The target is the E9imm peptide from Actinomycetes.

Target sequence: MGAVEMTRAEAVALVQRIMEADYASDDEVDGWLDRLDRALACPSGYVSDLIFWPPERELSADEVVGQALAYRPIAL

Starting nanobody, numbered sequentially along the chain: QVQLVESGGGSVQAGGSLRLSCAASGKTSNIVAMGWFRQAPGKEREGVAALNVYGGGTYYADSVKGRFTVSLDNAKNTVYLQMNSLKPEDTALYYCAAEAYDDDDPVGIKKWDYWGQGTQVTVSA

Structure prediction before any mutation:
Amino acid sequence: MGAVEMTRAEAVALVQRIMEADYASDDEVDGWLDRLDRALACPSGYVSDLIFWPPERELSADEVVGQALAYRPIAL
Amino acid sequence: QVQLVESGGGSVQAGGSLRLSCAASGKTSNIVAMGWFRQAPGKEREGVAALNVYGGGTYYADSVKGRFTVSLDNAKNTVYLQMNSLKPEDTALYYCAAEAYDDDDPVGIKKWDYWGQGTQVTVSA
């Protein structure tokens, strides 16, 4: 499965909209979360967990995207 | 944009220790990974150690595992490389590098975009 192309700014903006409940339906936000997981190469539900079930403290939209970008292993 | 400045290089005898530092400045919130690379004369640049800034794992080349430790001071945006049990084979120019995503960067591409000028480490037998 290839990555869905999205810029960092677009990812942050979409996360921000999710955090602000700026969507029309559950189906719409589920689609946005799926798009984020795929573009950031994260498992299904990973971005949602960072937004709604953060392990220590609530994250900003920028921090959510940054943490998701770090999911992939570093290749040396 | 991100700027990286290394320090801490020098000369040491085999078995000795050195600690390298790399301070990041500029748009440091965009950094997701920092790491160390090295290049000896006549050899290709090779990865040495790296870490994820957001609490992910640390990664090491096989040749340095157990001797080198990479760490991060988030408050200072500074990554360190503690080098113990140094060998003449560790002699190289050591570079700090960062992966960062600017606003316009696609999130699906991962590459080391930013590099310091390097700091020399020389280990004598």

All structures and binding changes here come from computational prediction, not measurement.

Problem: Does Y54V/P106D/K110R favour binding or disfavour it?

Solution: It strongly disfavours predicted binding. In the starting binder, Tyr54 in CDR2 rests against target Gly66 and Gln67, while in CDR3 Pro106 meets Glu5 and Lys110 grazes Arg72. The mutant cannot be placed reliably, so no single substitution can be blamed.

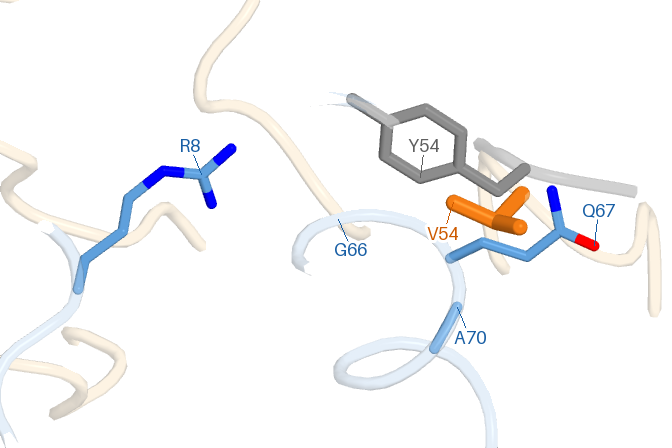
Y54V overlaid on the starting pose near target Gly66 and Gln67, with the old side chain gray, the new one orange and target residues blue. The close-ups each come from a single predicted structure, whose polar contacts are dashed; a bond that most other predictions lack is treated as absent in the text.

Problem: Does Y101V/P106D reduce binding to the target?

Solution: No, predicted binding increases, and this mutant becomes the incumbent. In CDR3, Val101 keeps the tyrosine's packing on target Arg8 and Leu69, trading a hydrogen bond to Arg72 for a backbone bond to Arg8. The backbones of Ser29 and Asn30 in CDR1 now bond to Arg8 too. These gains may outweigh some lost packing elsewhere and the placement of Asp106 beside the like-charged target Glu5, though neither substitution is tested alone.

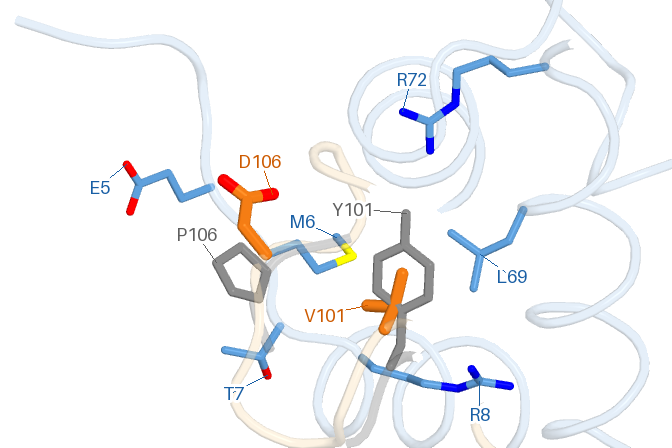
Y101V/P106D with target Glu5, Arg8, Leu69 and Arg72.

Problem: Tell me plainly whether K110F helps or harms binding.

Solution: It harms predicted binding. In the incumbent, Lys110 hydrogen-bonds to the backbone of target Leu69 and Arg72, despite Arg72's positive charge. Phenylalanine packs on Ile74 instead, and its ring cannot donate those bonds, which probably explains the loss. The CDR1 bonds to target Arg8 also disappear.

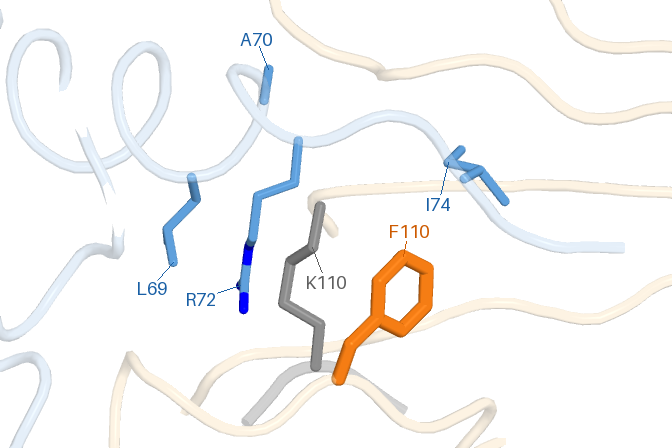
K110F with target Leu69, Arg72 and Ile74.

Problem: Identify the impact of N52D/Y54R/D103T on binding strength.

Solution: Predicted strength falls sharply. The incumbent's Asn52 lies against target Ala70 and Ile74, Tyr54 covers Gly66 and Gln67, and Asp103 pairs its backbone with Arg8 and Ala9. Two new charges on an uncharged patch may be costly, but no dependable pose emerges to show the cause.

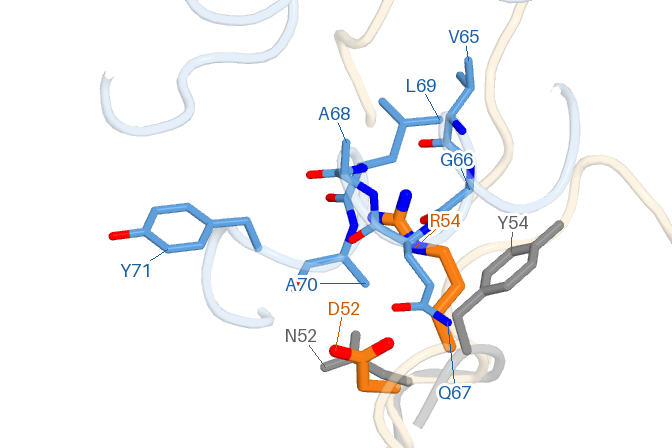
N52D and Y54R overlaid on the incumbent's pose near target Gly66, Gln67 and Ala70.

Problem: Is the D105E mutant a stronger binder than the incumbent?

Solution: No, it is predicted to be about equivalent, and the incumbent stays. This CDR3 position bonds backbone to backbone with target Arg8 in both designs, so a longer acidic side chain seems to matter little.

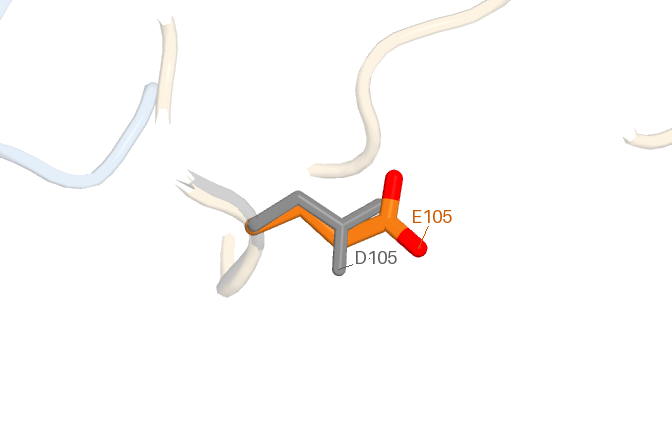
D105E, with no target residue close enough to be drawn.

Problem: Is binding diminished in the V107G/K110G mutant?

Solution: Yes, greatly, in the prediction, which finds no convincing pose. The binder's Val107 nestles among target Met6, Arg8, Ala39 and Leu40, with backbone bonds to Met6 and Arg72. Two glycines remove that side chain and Lys110's bonding amine together, and probably loosen CDR3.

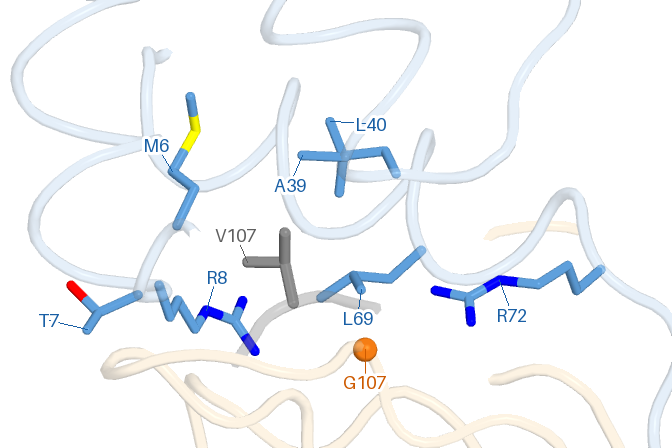
V107G overlaid on the incumbent's pose among target Met6, Arg8, Ala39 and Leu40.

Problem: Does V32A/L51Y/I109M favour binding or disfavour it?

Solution: It disfavours predicted binding. Val32 in CDR1 packs on target Leu69 and Ala70, whereas the shorter alanine makes no lasting contact. Binder position 51 only brushes Ile74 before and after, and position 109 gives up a faint touch on Arg72. The lost hydrophobic packing is a plausible cause, though it is not isolated.

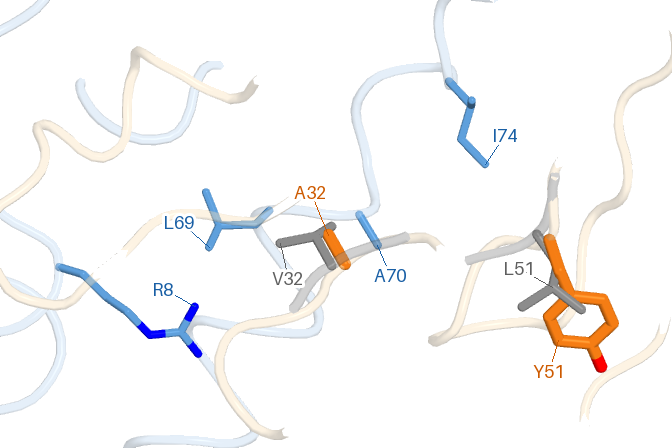
V32A and L51Y with target Leu69, Ala70 and Ile74.

Problem: Does V107G/K110V reduce binding to the target?

Solution: Yes, predicted binding drops steeply, and the pose is uncertain. Valine at binder position 110 offers a hydrophobic side chain but cannot replace lysine's hydrogen bonds, while Gly107 again has nothing to set against target Met6 and Leu40.

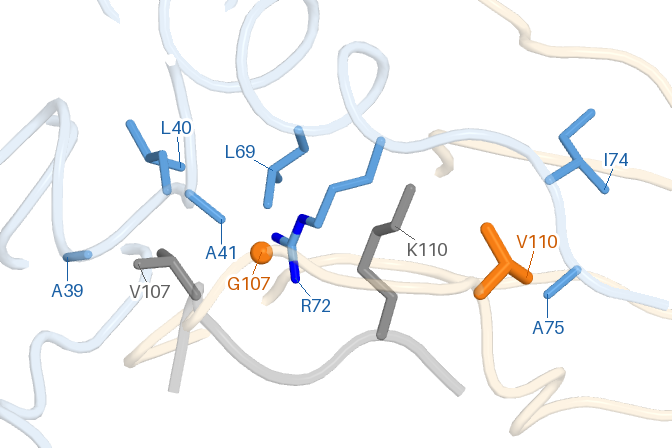
V107G/K110V overlaid on the incumbent's pose near target Ala39, Leu40, Leu69 and Arg72.

Problem: Tell me plainly whether Y54V alone helps or harms binding.

Solution: It helps predicted binding and is carried forward. Valine keeps the contact with target Gln67 and gives up Gly66. The binder's Trp112 regains its packing on Ile74, while CDR1 loses its bonds to Arg8 and its contact with Ala70. The contacts do not clearly explain the gain, but they suggest that position 54 needs no aromatic ring. The first mutant also carried Y54V, so a set that fares poorly can hide a useful substitution.

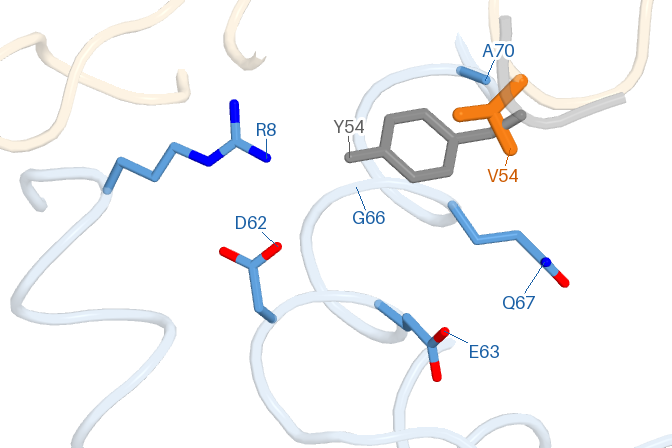
Y54V with target Gly66, Gln67 and Ala70.

Problem: Identify the impact of D106Y/G108P/I109Y on binding strength.

Solution: Predicted strength decreases greatly, despite new CDR3 contacts. Tyr106 replaces a like-charge pairing with packing on target Glu5, Met6 and Thr7, and Tyr109 makes a backbone bond to Arg72. Pro108 meets Ala41 but loses glycine's backbone bond to Arg72, and the binder's Val101 loses its bond to Arg8. Proline's rigid ring may distort the loop.

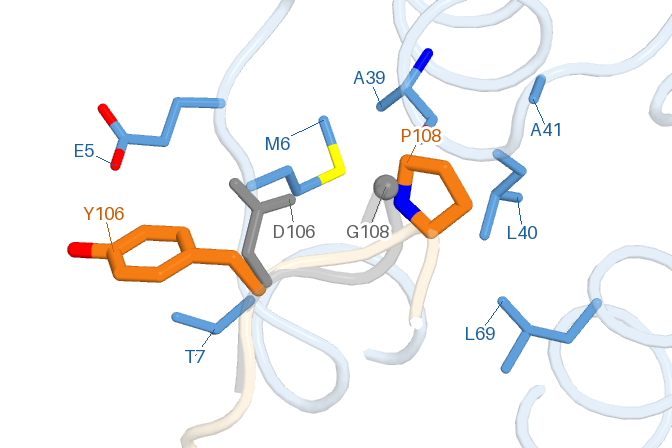
D106Y and G108P with target Glu5, Met6, Thr7 and Ala41.

Problem: Is the D105E/K110R mutant a stronger binder than the incumbent?

Solution: No, it is predicted to be weaker. Glu105 keeps the backbone bond with target Arg8. Arg110, like the lysine, bonds to target Leu69 and packs on Arg72, but now brings its positive charge close to that arginine. Since D105E was neutral earlier, K110R is the likelier cause.

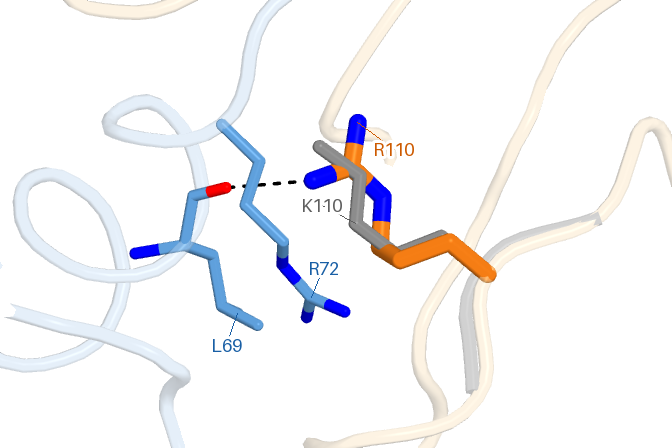
K110R with target Leu69 and Arg72.

Problem: Is binding diminished when V107G/K110G is made in the incumbent carrying Val54?

Solution: Yes, predicted binding is again far weaker, with no trustworthy pose. The CDR2 improvement apparently cannot make up for removing both Val107's packing around target Met6 and Leu40 and Lys110's bond to Leu69.

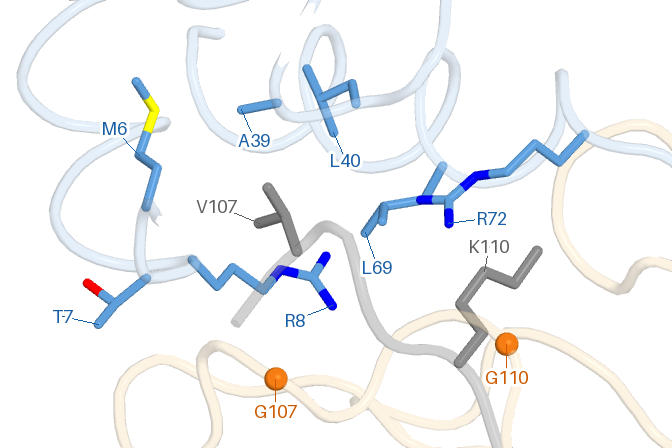
V107G/K110G overlaid on the incumbent's pose near target Met6, Leu40, Leu69 and Arg72.

Problem: Does G56N/Y59E/D105E favour binding or disfavour it?

Solution: It favours predicted binding, and all three substitutions join the incumbent. In CDR2, Tyr59 lay on target Pro73 and Ile74, whereas Glu59 lies on Ile74 and Leu76, presumably using its nonpolar stem. Binder position 56 has no persistent contact either way, and Glu105 keeps its backbone bond. CDR1 recovers its bonds to target Arg8 and its packing on Ala70. No one substitution can be credited.

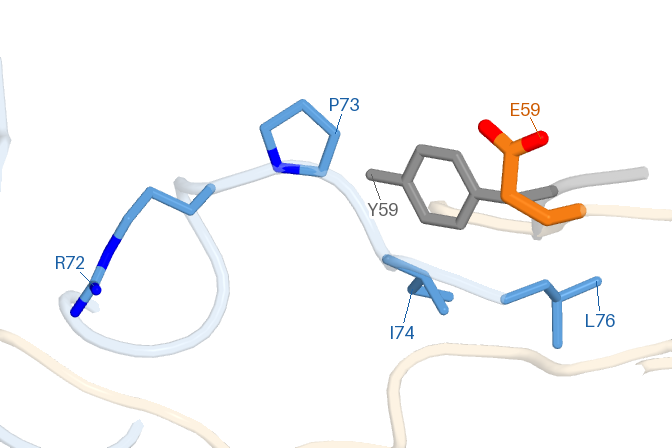
Y59E with target Pro73, Ile74 and Leu76.

Problem: Does L51I/D106A/K110R reduce binding to the target?

Solution: Yes, by a large predicted margin. Binder positions 51 and 106 are marginal contacts before and after. Arg110 still packs on target Arg72 but loses lysine's bonds to the Leu69 and Arg72 backbone, and the binder's Val107 slips off Met6. The bulkier arginine may fit poorly here, although the other substitutions could contribute.

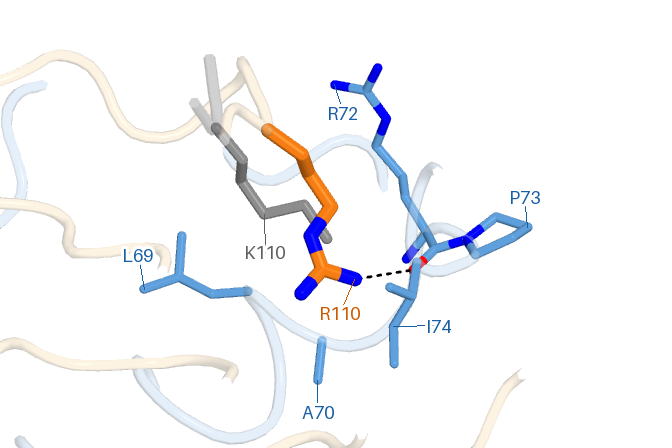
K110R with target Leu69, Arg72 and Ile74.

Problem: Tell me plainly whether D102E/I109Y helps or harms binding.

Solution: Neither, really: predicted binding holds, and the incumbent stays. These CDR3 positions only skim target Arg8 and Arg72 respectively, before and after, which may explain their tolerance. Elsewhere the binder gains a hydrogen bond from Asp106 to Glu5, while Ser29 and Lys110 each lose one.

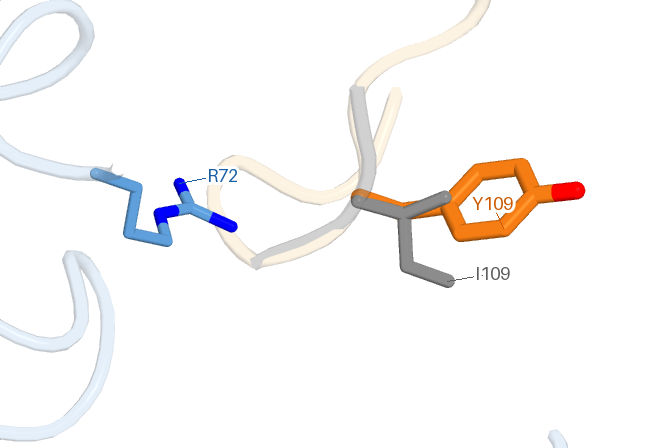
I109Y with target Arg72.

Problem: Identify the impact of E105R/G108D on binding strength.

Solution: Predicted strength drops a long way. Arg105 retains the backbone bond with target Arg8, but Asp108 loses glycine's backbone bonds to Ala39 and Arg72, and CDR1 lets go of Arg8. A new salt bridge from the binder's Glu99 to Arg72 does not compensate. Position 108 may have no room for a side chain, though the charge reversal at 105 could also matter.

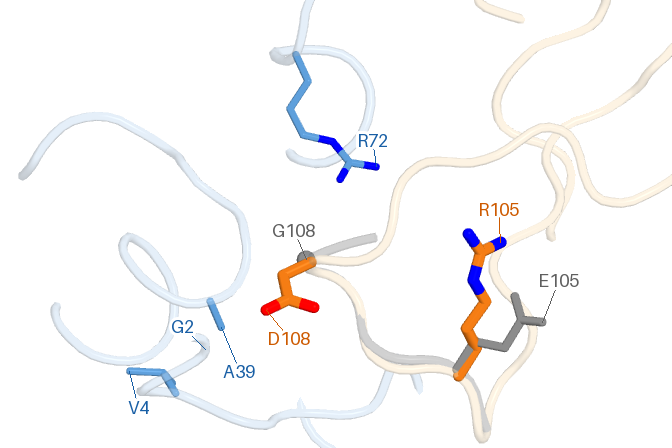
E105R/G108D with target Val4, Ala39 and Arg72.

The best design overall carries Y54V/G56N/Y59E/Y101V/D105E/P106D. It has a confidently modelled interface and is predicted to bind far better than the starting nanobody.

Final sequence: QVQLVESGGGSVQAGGSLRLSCAASGKTSNIVAMGWFRQAPGKEREGVAALNVVGNGTEYADSVKGRFTVSLDNAKNTVYLQMNSLKPEDTALYYCAAEAVDDDEDVGIKKWDYWGQGTQVTVSA

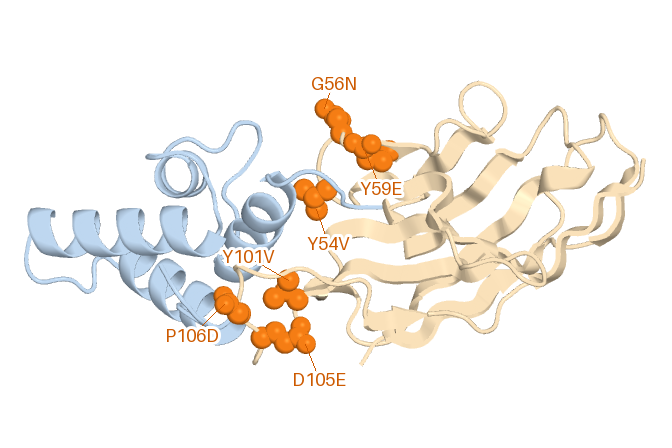
The final complex, with the target pale blue, the binder pale orange and side chains that differ from the start as orange spheres.

The predictions favour a binder whose CDR3 backbone, at positions 101, 103, 105, 107 and 108, hydrogen-bonds to target Met6, Arg8, Ala9, Ala39 and Arg72. They favour a compact hydrophobic Val107 against Met6, Ala39 and Leu40, a glycine at 108, and Lys110 reaching the target backbone at Leu69 and Arg72. Small hydrophobic side chains suit binder positions 32 and 101, against Leu69, and 54, against Gln67. The binder's Ala50, Asn52, Glu59 and Trp112 surround target Ile74. Either acid serves at binder position 105, and 102 and 109 appear tolerant.

The predictions disfavour phenylalanine at 110. Every mutant with arginine at 110, glycine at 107, a replacement for Gly108, alanine at 32 or new charges at 52 and 54 also fares worse, although those substitutions appear only in combination. Extra contacts do not ensure a predicted gain, particularly when CDR3 gives up backbone hydrogen bonds to make them.